# Editing a minibinder against transcription elongation factor GreA

The target was bacterial transcription elongation factor GreA.

Target sequence: MRQGLQIKQPAPILFTQAGYAQLKVKREELLAKREEVLIALQRAREMGDLSENGAYTAARFELGNTDRELRRVEHNLKYGKVIEPTRDGVIGFGSVVTVELKGQEYTYTLVGTEESDPQKNILSLESPIGRALQGKREGEMARVIMPDRELEYQVKKIL

Starting binder sequence: DDNDEIKNKLELIEIHLQNILYDYMLRMKSDIEFDDDKSFQKDKKEFDKTFEAYKKVKKLLAQ

Here is the predicted structure of the unmutated complex.
Amino acid sequence: MRQGLQIKQPAPILFTQAGYAQLKVKREELLAKREEVLIALQRAREMGDLSENGAYTAARFELGNTDRELRRVEHNLKYGKVIEPTRDGVIGFGSVVTVELKGQEYTYTLVGTEESDPQKNILSLESPIGRALQGKREGEMARVIMPDRELEYQVKKIL
Amino acid sequence: DDNDEIKNKLELIEIHLQNILYDYMLRMKSDIEFDDDKSFQKDKKEFDKTFEAYKKVKKLLAQ
């Protein structure tokens, strides 16, 4: 199915249910932090000459950072789409997959970039390994293309 | 042969580190798009740390 070309809407941002719930928690935390920073900013303004007021400068900086984080969270909540992993035996968003190469097994969780945590083997579907695994089934070979080589993983198990 | 097994494991680690570097690049691209400097600095720190490990593994494989 094809959407119209040149539509000025952001593409959907895929989230697990848990990841989307965490966005809501983060939003509330940021709103509370913002309120605290606004109080600190007001107190600093009341203390005198703003040109030499370190507390004022620090509060302004923290407000800017808080507002940037809030804008990102609100964007992700607005354009985020919760996707549940399918159990149809095909690797896709949210899949947990065990692969084997040269006698070594690895288990990856495949998500969107906004939820990736590479140190925990939670990989973006846009990464080379993620792209190679998408669409594969148990027992199939997945060809991972790196800039300097190609590898074949065997898909051992889809959880 | 133990030497072959060690080389195979080092090659797998190298590949894993390459993918992690790619994933951090994807994350940093998103951080820049949102003007999210705090997340960018965090991801860049992890990228740099991973890159040092990657270079070390490549050096070991070249021996």

Every gain, loss or tie in binding described here, like every structure, was computed rather than measured.

## Mutant 1

The starting binder, our first reference, received Glu14 to Gln and Asp23 to Phe, both in its first helix. Glu14 had formed a salt bridge with target Arg149, while Asp23 had hydrogen-bonded to the target's Ser116 and Ser124 backbone.

According to the prediction, this mutant bound worse than the reference. Gln14 kept a hydrogen bond to Arg149, but Phe23 met only target Pro118, and the binder moved. The lost charge pair or a ring crowding a polar site could have been responsible.

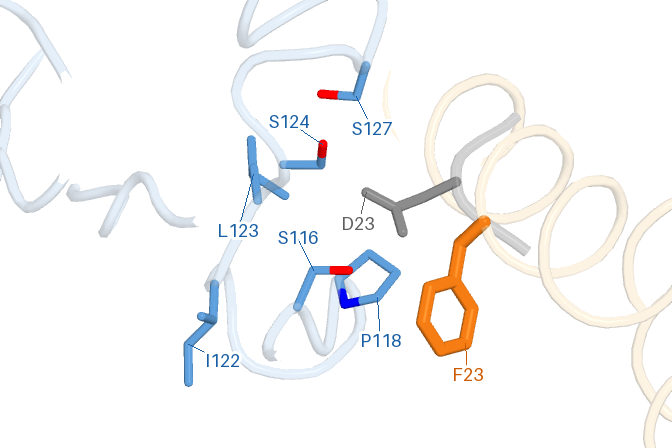
Asp23 to Phe near target Ser116, Pro118 and Ser124, with the old side chain gray, the new one orange and target residues blue. Dashes in these pictures mark polar contacts in a single prediction; some don't hold up in repeat predictions, and the text doesn't count them.

## Mutant 2

The first-helix edits here were Tyr24 to Phe and Arg27 to Tyr. Both original residues had rested against target Pro118, with Tyr24 hydrogen-bonding to target Gln119 and Arg27 to the target's Ser116 backbone.

The model indicated severely impaired binding. Tyr27 made its own bonds around Ser116, but Phe24 lost stable contact and binder Asp23 lost its hydrogen bonds. Perhaps the rigid ring disturbed its neighbours where a flexible arginine had fitted.

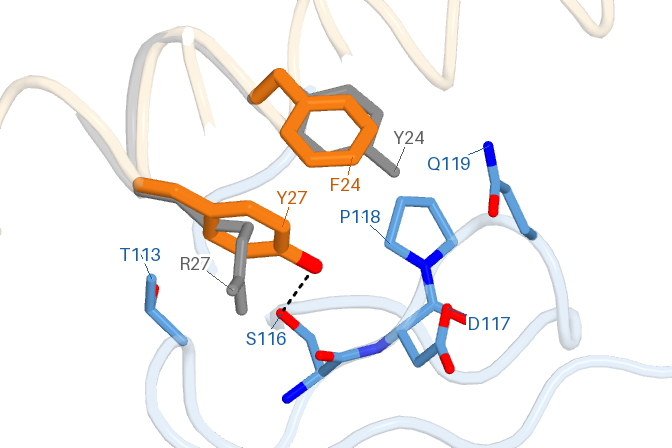
Arg27 to Tyr and Tyr24 to Phe beside target Ser116, Pro118 and Gln119.

## Mutant 3

This mutant combined Leu26 to Glu in the first helix with Thr50 to Ala in the second. Leu26 had leaned on target Glu126, and Thr50 had hydrogen-bonded to target Gln119.

Expected binding was on par with the reference's. Glu26 only grazed target Thr113 and Ala50 made no lasting contact, so both old interactions seemed dispensable, though new contacts from binder Asn8 and Glu11 may have compensated.

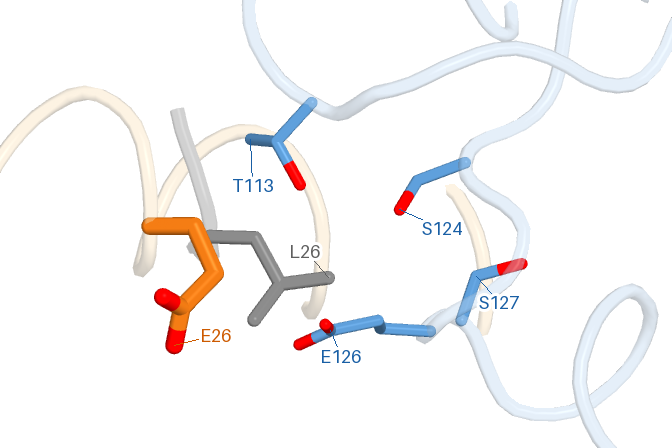
Leu26 to Glu near target Thr113 and Glu126.

## Mutant 4

Asn8 to Gln was paired with Arg27 to Tyr. Asn8, early in the binder's first helix, had scarcely reached target Lys102; Arg27 had engaged target Ser116 and Pro118.

The pair was predicted to reduce affinity sharply. Gln8 stayed marginal, while Tyr27 lay against target Thr113 and Pro118, and binder Asp23 again lost its hydrogen bonds. A second large drop with a different partner pointed toward the tyrosine.

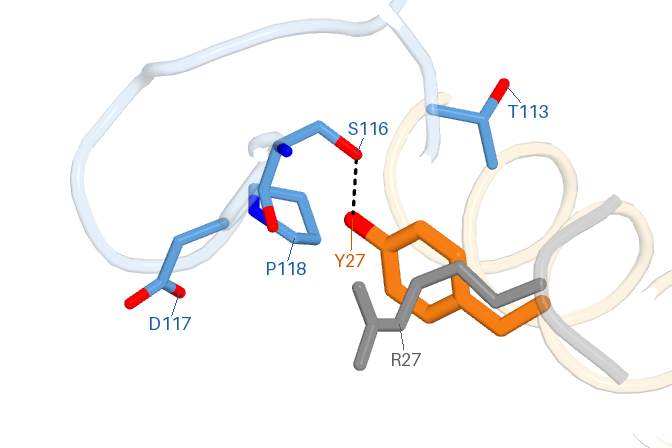
Arg27 to Tyr among target Thr113, Ser116 and Pro118.

## Mutant 5

The edits were Asp35 to Gln, in the loop between the binder's helices, and Glu46 to Asn, in the second helix. Asp35 had lain against target Arg68 and bonded to it through its own backbone; Glu46 had just brushed target Gln119.

The prediction had this mutant binding better, and it became the reference, with both edits carried forward. Gln35 kept the backbone bond and Asn46 remained peripheral, so the contacts did not explain the gain. Removing negative charge from an acidic binder may have helped.

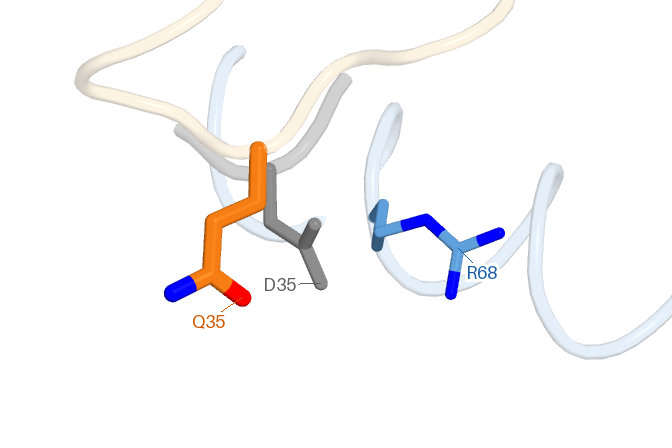
Asp35 to Gln beside target Arg68.

## Mutant 6

Next came Gln35 to Glu and Lys38 to Met. Gln35 had held target Arg68 by a backbone bond. Lys38, in the second helix, had paired with target Glu69 while sitting near the like charge of target Lys33.

Modelled binding was essentially unaltered, and the reference stood. Glu35 retained the backbone bond, and Met38 settled against target Asn65 and Glu69. Losing an attraction and a repulsion together may have cancelled out.

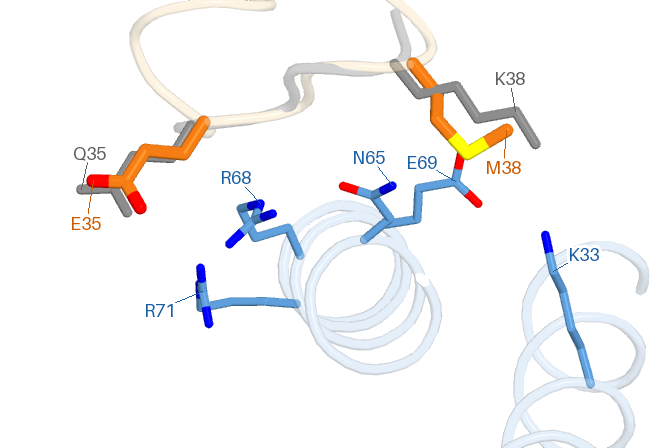
Lys38 to Met and Gln35 to Glu near target Lys33, Asn65, Arg68 and Glu69.

## Mutant 7

Leu26 to His and Ser30 to Gln altered successive turns of the first helix. Leu26 had touched target Glu126 and Ser127, and Ser30 had hydrogen-bonded to target Arg72 and Glu114.

Binding was expected to be far weaker than the reference's. His26 found no stable partner, and Gln30 exchanged the serine's bonds for contact with target Thr113. Since Glu had been tolerated at 26, the likelier problem was a side chain too long for the serine's site, although histidine could have contributed.

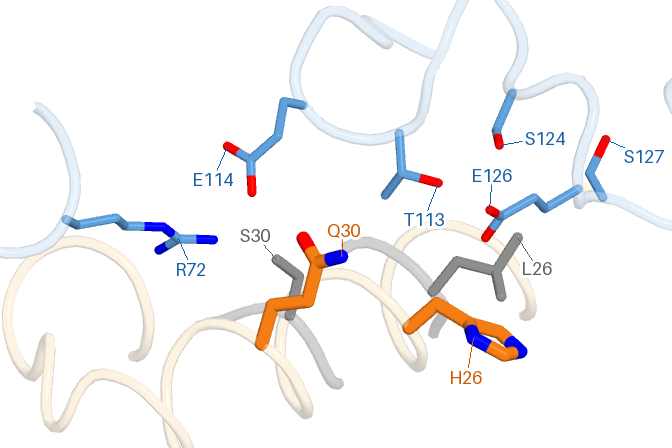
Leu26 to His and Ser30 to Gln near target Arg72, Thr113, Glu114 and Glu126.

## Mutant 8

This mutant carried Tyr24 to Phe and Asp37 to Asn. Tyr24 had covered target Pro118 and Gln119, hydrogen-bonding to the latter, and Asp37, in the second helix, had formed a salt bridge with target Arg68.

The edits were computed to be affinity-neutral. Phe24 preserved the ring contacts, while Asn37 hardly reached the target. Neither hydroxyl nor salt bridge looked essential, which further implicated Tyr27 in mutant 2.

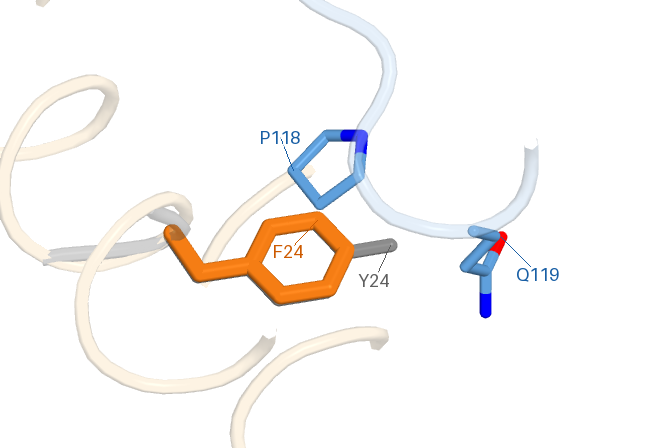
Tyr24 to Phe against target Pro118 and Gln119.

## Mutant 9

Leu12 to Glu accompanied Asp23 to Phe. Leu12 had nestled against target Leu101, Lys102 and Gln104, while Asp23 had bonded to target Ser116 and Ser124 beside Pro118 and Leu123.

The prediction put binding far below the reference's. Glu12 left Leu101 and Lys102 to hydrogen-bond with target Tyr106, and Phe23 kept only Pro118. The binder shifted, as it had with Phe23 before, and its Ile15 also left Leu101. Bulk at 23 and charge in a hydrophobic patch were both plausible causes.

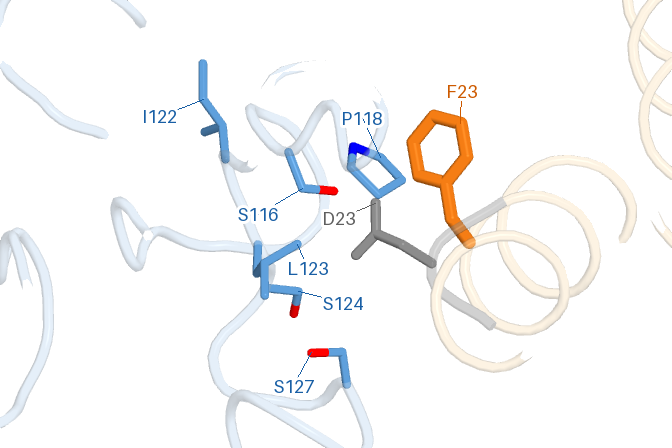
Asp23 to Phe near target Ser116, Pro118, Leu123 and Ser124.

## Mutant 10

Glu11 to Trp and Glu14 to Tyr replaced first-helix acids that had formed salt bridges with target Lys102 and Arg149, respectively.

The model reported impaired binding. Trp11 spread across target Leu101, Lys102 and Leu151, but Tyr14 only skimmed Arg149, and binder Gln18 lost its hydrogen bond to that arginine. The added hydrophobic contact apparently did not repay the lost polar interactions.

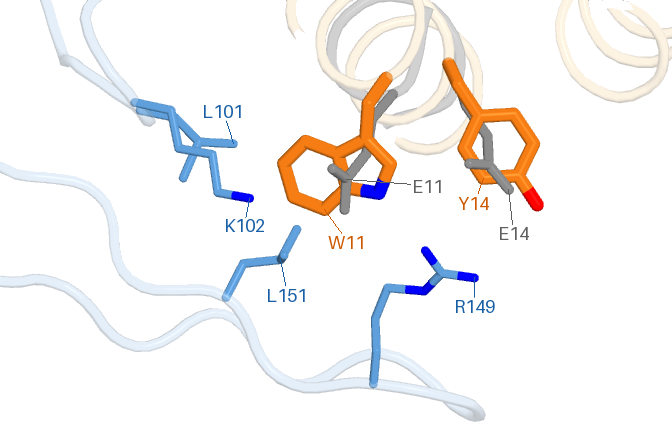
Glu11 to Trp and Glu14 to Tyr near target Leu101, Lys102, Arg149 and Leu151.

## Mutant 11

Here the edits were Asp23 to Gly and Phe34 to His. Asp23 had bonded to target Ser116 and Ser124; Phe34, ending the first helix, had lain against target Arg72 and His75.

Expected binding matched the reference's. Gly23 retained only a faint contact with target Pro118, and His34 stayed against Arg72. If the aspartate could be removed altogether, any harm from Phe23 probably came from bulk more than from missing hydrogen bonds.

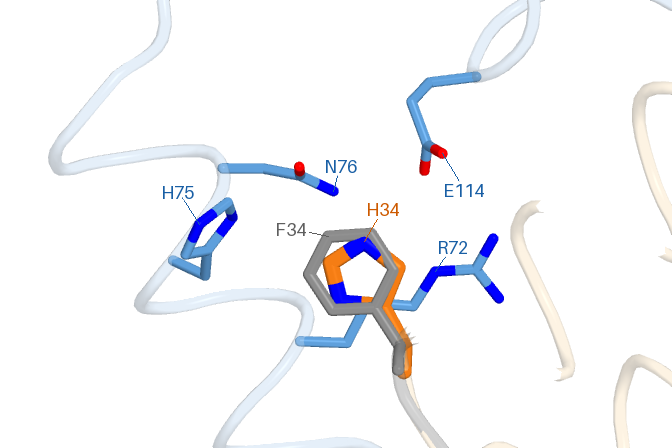
Phe34 to His beside target Arg72 and His75.

## Mutant 12

Phe34 to Leu and Asp37 to Glu flanked the binder's loop. Phe34 had contacted target Arg72 and His75, and Asp37 had paired with target Arg68.

In the computed complex, these were affinity-neutral changes. Leu34 kept both partners, whereas Glu37 made no persistent contact. An aromatic ring at 34 seemed unnecessary, and the Arg68 salt bridge again looked expendable.

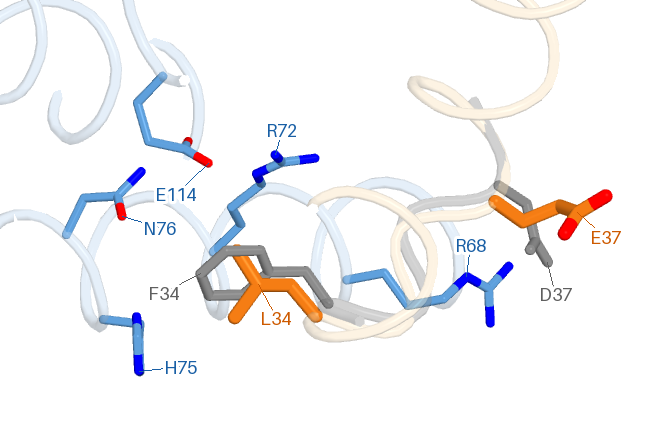
Phe34 to Leu and Asp37 to Glu near target Arg68, Arg72 and His75.

## Mutant 13

Tyr22 to Gln was combined with Phe34 to Leu. Tyr22, midway along the first helix, had covered target Pro128, Met146 and Pro147, while Phe34 had met target Arg72 and His75.

This mutant was predicted to bind much worse than the reference. The binder moved, and neither new side chain held onto the target. Because Leu34 had just been tolerated, suspicion fell on Gln22, a polar residue facing a nonpolar patch.

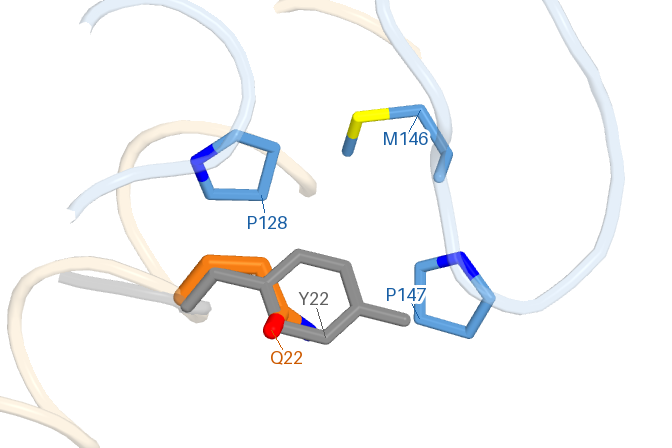
Tyr22 to Gln opposite target Pro128, Met146 and Pro147.

## Mutant 14

Asn19 to Ile and Asp23 to Asn lay a turn apart in the first helix. Asn19 had touched target Ile129 and hydrogen-bonded to target Tyr153; Asp23 had bonded to target Ser116 and the Ser124 backbone.

Modelled binding improved, and this mutant became the reference, keeping both edits. Ile19 rested against Ile129, while Asn23 retained the Ser124 bond and exchanged Ser116 for target Ser127. Isoleucine plausibly suited its hydrophobic neighbour, and a neutral amide may have been easier to bury than a carboxylate, but the contributions could not be separated.

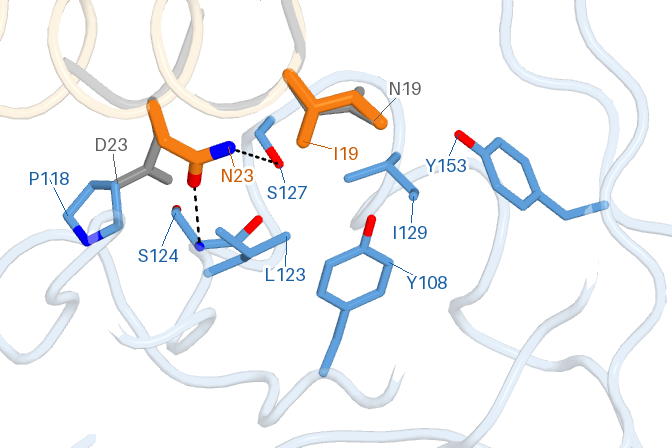
Asp23 to Asn and Asn19 to Ile near target Ser124, Ser127, Ile129 and Tyr153.

## Mutant 15

The binder next received Leu12 to Arg and Ile19 to Phe. Leu12 had contacted target Leu101, Lys102 and Gln104, and Ile19 had contacted target Ile129.

Binding was expected to be weaker than the reference's. Arg12 kept only Gln104, whereas Phe19 reached target Val144, Met146, Leu151 and Tyr153 as well as Ile129. Either the ring overfilled that site, or its extra contacts could not offset a second charged replacement for Leu12.

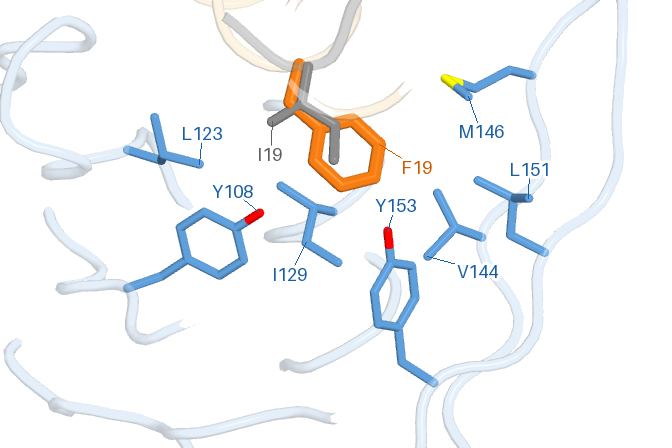
Ile19 to Phe among target Ile129, Val144, Met146, Leu151 and Tyr153.

## Mutant 16

Gln18 to Lys was tried with Arg27 to Tyr. Gln18 had touched target Met146 and hydrogen-bonded to target Asp148 and Arg149; Arg27 had bonded to target Ser116 beside Pro118.

The combination was computed to lower affinity greatly. Lys18 traded its predecessor's contacts for a salt bridge with Asp148, and Tyr27 still bonded to Ser116. Tyr27 had now accompanied three large drops, making it the likely culprit, though its own contacts did not show why.

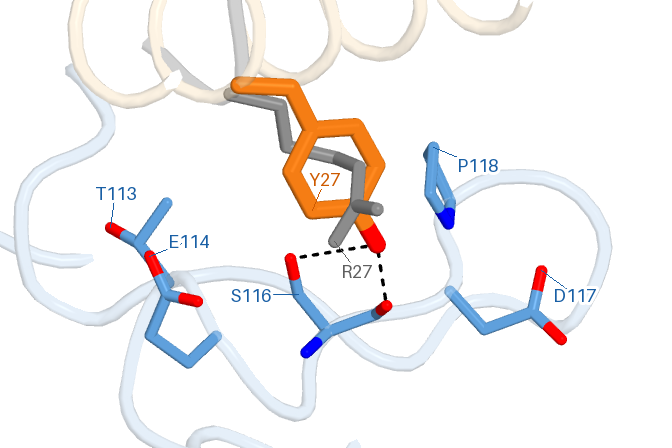
Arg27 to Tyr near target Thr113, Ser116 and Pro118.

## Mutant 17

This mutant had Tyr22 to Val and Phe34 to Tyr. Tyr22 had spanned target Pro128, Met146 and Pro147, and Phe34 had leaned on target Arg72 and His75.

According to the prediction, it bound about as well as the reference. Val22 kept Pro128, which glutamine had not, suggesting that a small nonpolar contact sufficed. Tyr34 added hydrogen bonds to target His75 and Asn76 without evident net benefit.

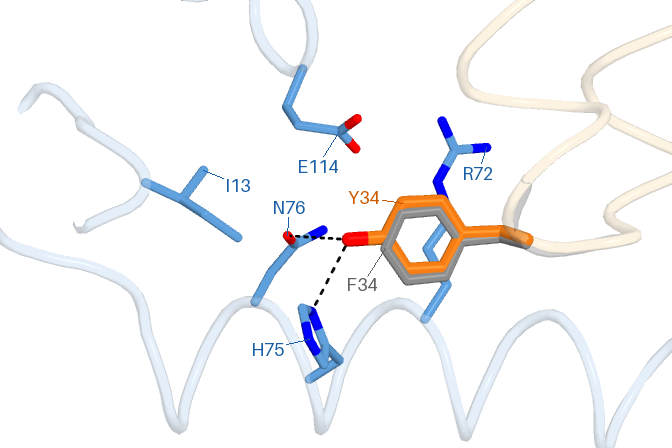
Phe34 to Tyr beside target Arg72, His75 and Asn76.

## Mutant 18

Glu11 to Thr joined Tyr22 to Val. Glu11 had formed a salt bridge with target Lys102, and Tyr22 had covered the target's patch around Pro128.

The model showed no appreciable change in binding. Thr11 merely brushed target Arg149, and Val22 again held Pro128. The Lys102 bridge thus looked optional, shifting suspicion in mutant 10 toward the loss of Glu14.

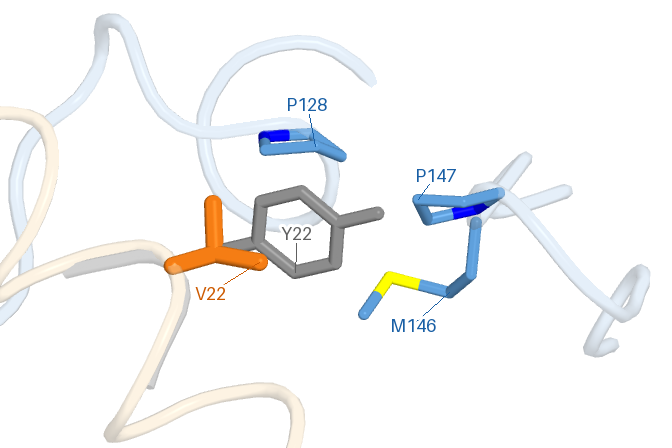
Tyr22 to Val near target Pro128, Met146 and Pro147.

## Mutant 19

The edits were Glu11 to Arg and Phe34 to Asn. Glu11 had paired with target Lys102, and Phe34 had rested against target Arg72 and His75.

Expected binding was level with the reference's. Arg11 had no stable target partner, and Asn34 touched only Arg72. Tolerance of a charge reversal and a small polar replacement suggested that neither position carried much of the interface.

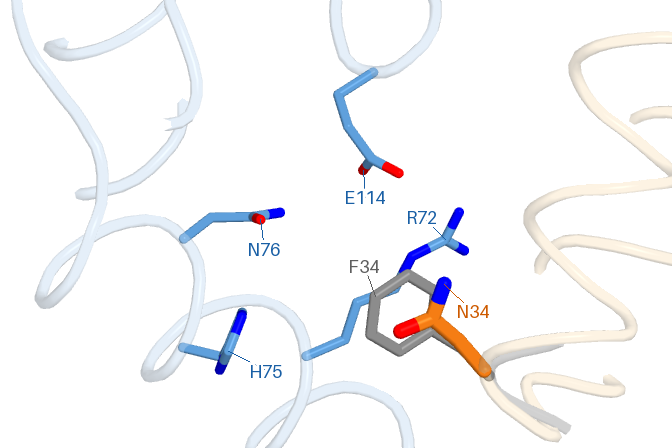
Phe34 to Asn near target Arg72 and His75.

## The resulting design

Mutant 14 was the best design overall, with a confidently modelled interface and better predicted binding than the start. It carried Asn19 to Ile, Asp23 to Asn, Asp35 to Gln and Glu46 to Asn.

Final binder sequence: DDNDEIKNKLELIEIHLQIILYNYMLRMKSDIEFQDDKSFQKDKKNFDKTFEAYKKVKKLLAQ

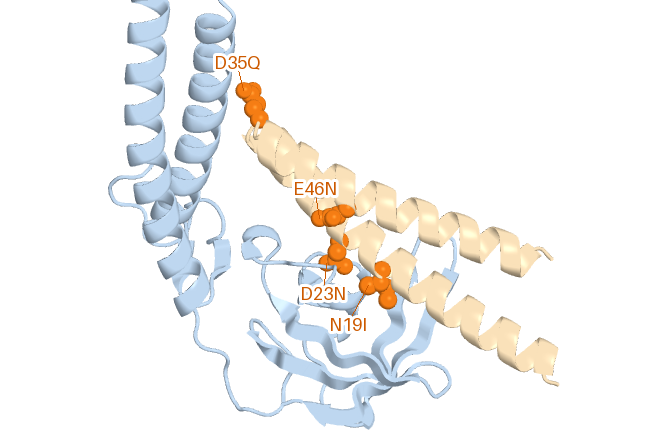
The final complex, with the target pale blue, the binder pale orange and the side chains that differ from the start as orange spheres.

## What the predictions favored against GreA

The binder's first helix carried most of the interface. The predictions favored nonpolar side chains along it: Leu12 against target Leu101, Ile19 against target Ile129, and Tyr or Val at 22 against target Pro128. Among polar residues, they favored Glu14 opposite target Arg149, a compact Asn23 at the target's Ser124 backbone, Arg27 at target Ser116 and a small Ser30 between target Arg72 and Glu114. Binder Ile15, His16 and Ile20 also made contacts but were never varied.

Binder positions 11, 34 and 37 accepted varied side chains, and Phe could replace Tyr24. Gln35 and Asn46 were favored together, for no clear structural reason.

The predictions argued most strongly against Tyr at binder position 27, and also against Phe at 23, Gln at 22 or 30, charge at 12 and loss of the acid at 14. Since edits always came in pairs, these assignments remained inferences. Extra contacts alone did not ensure better predicted binding; matching each side chain's size and polarity to its patch of GreA seemed to matter more.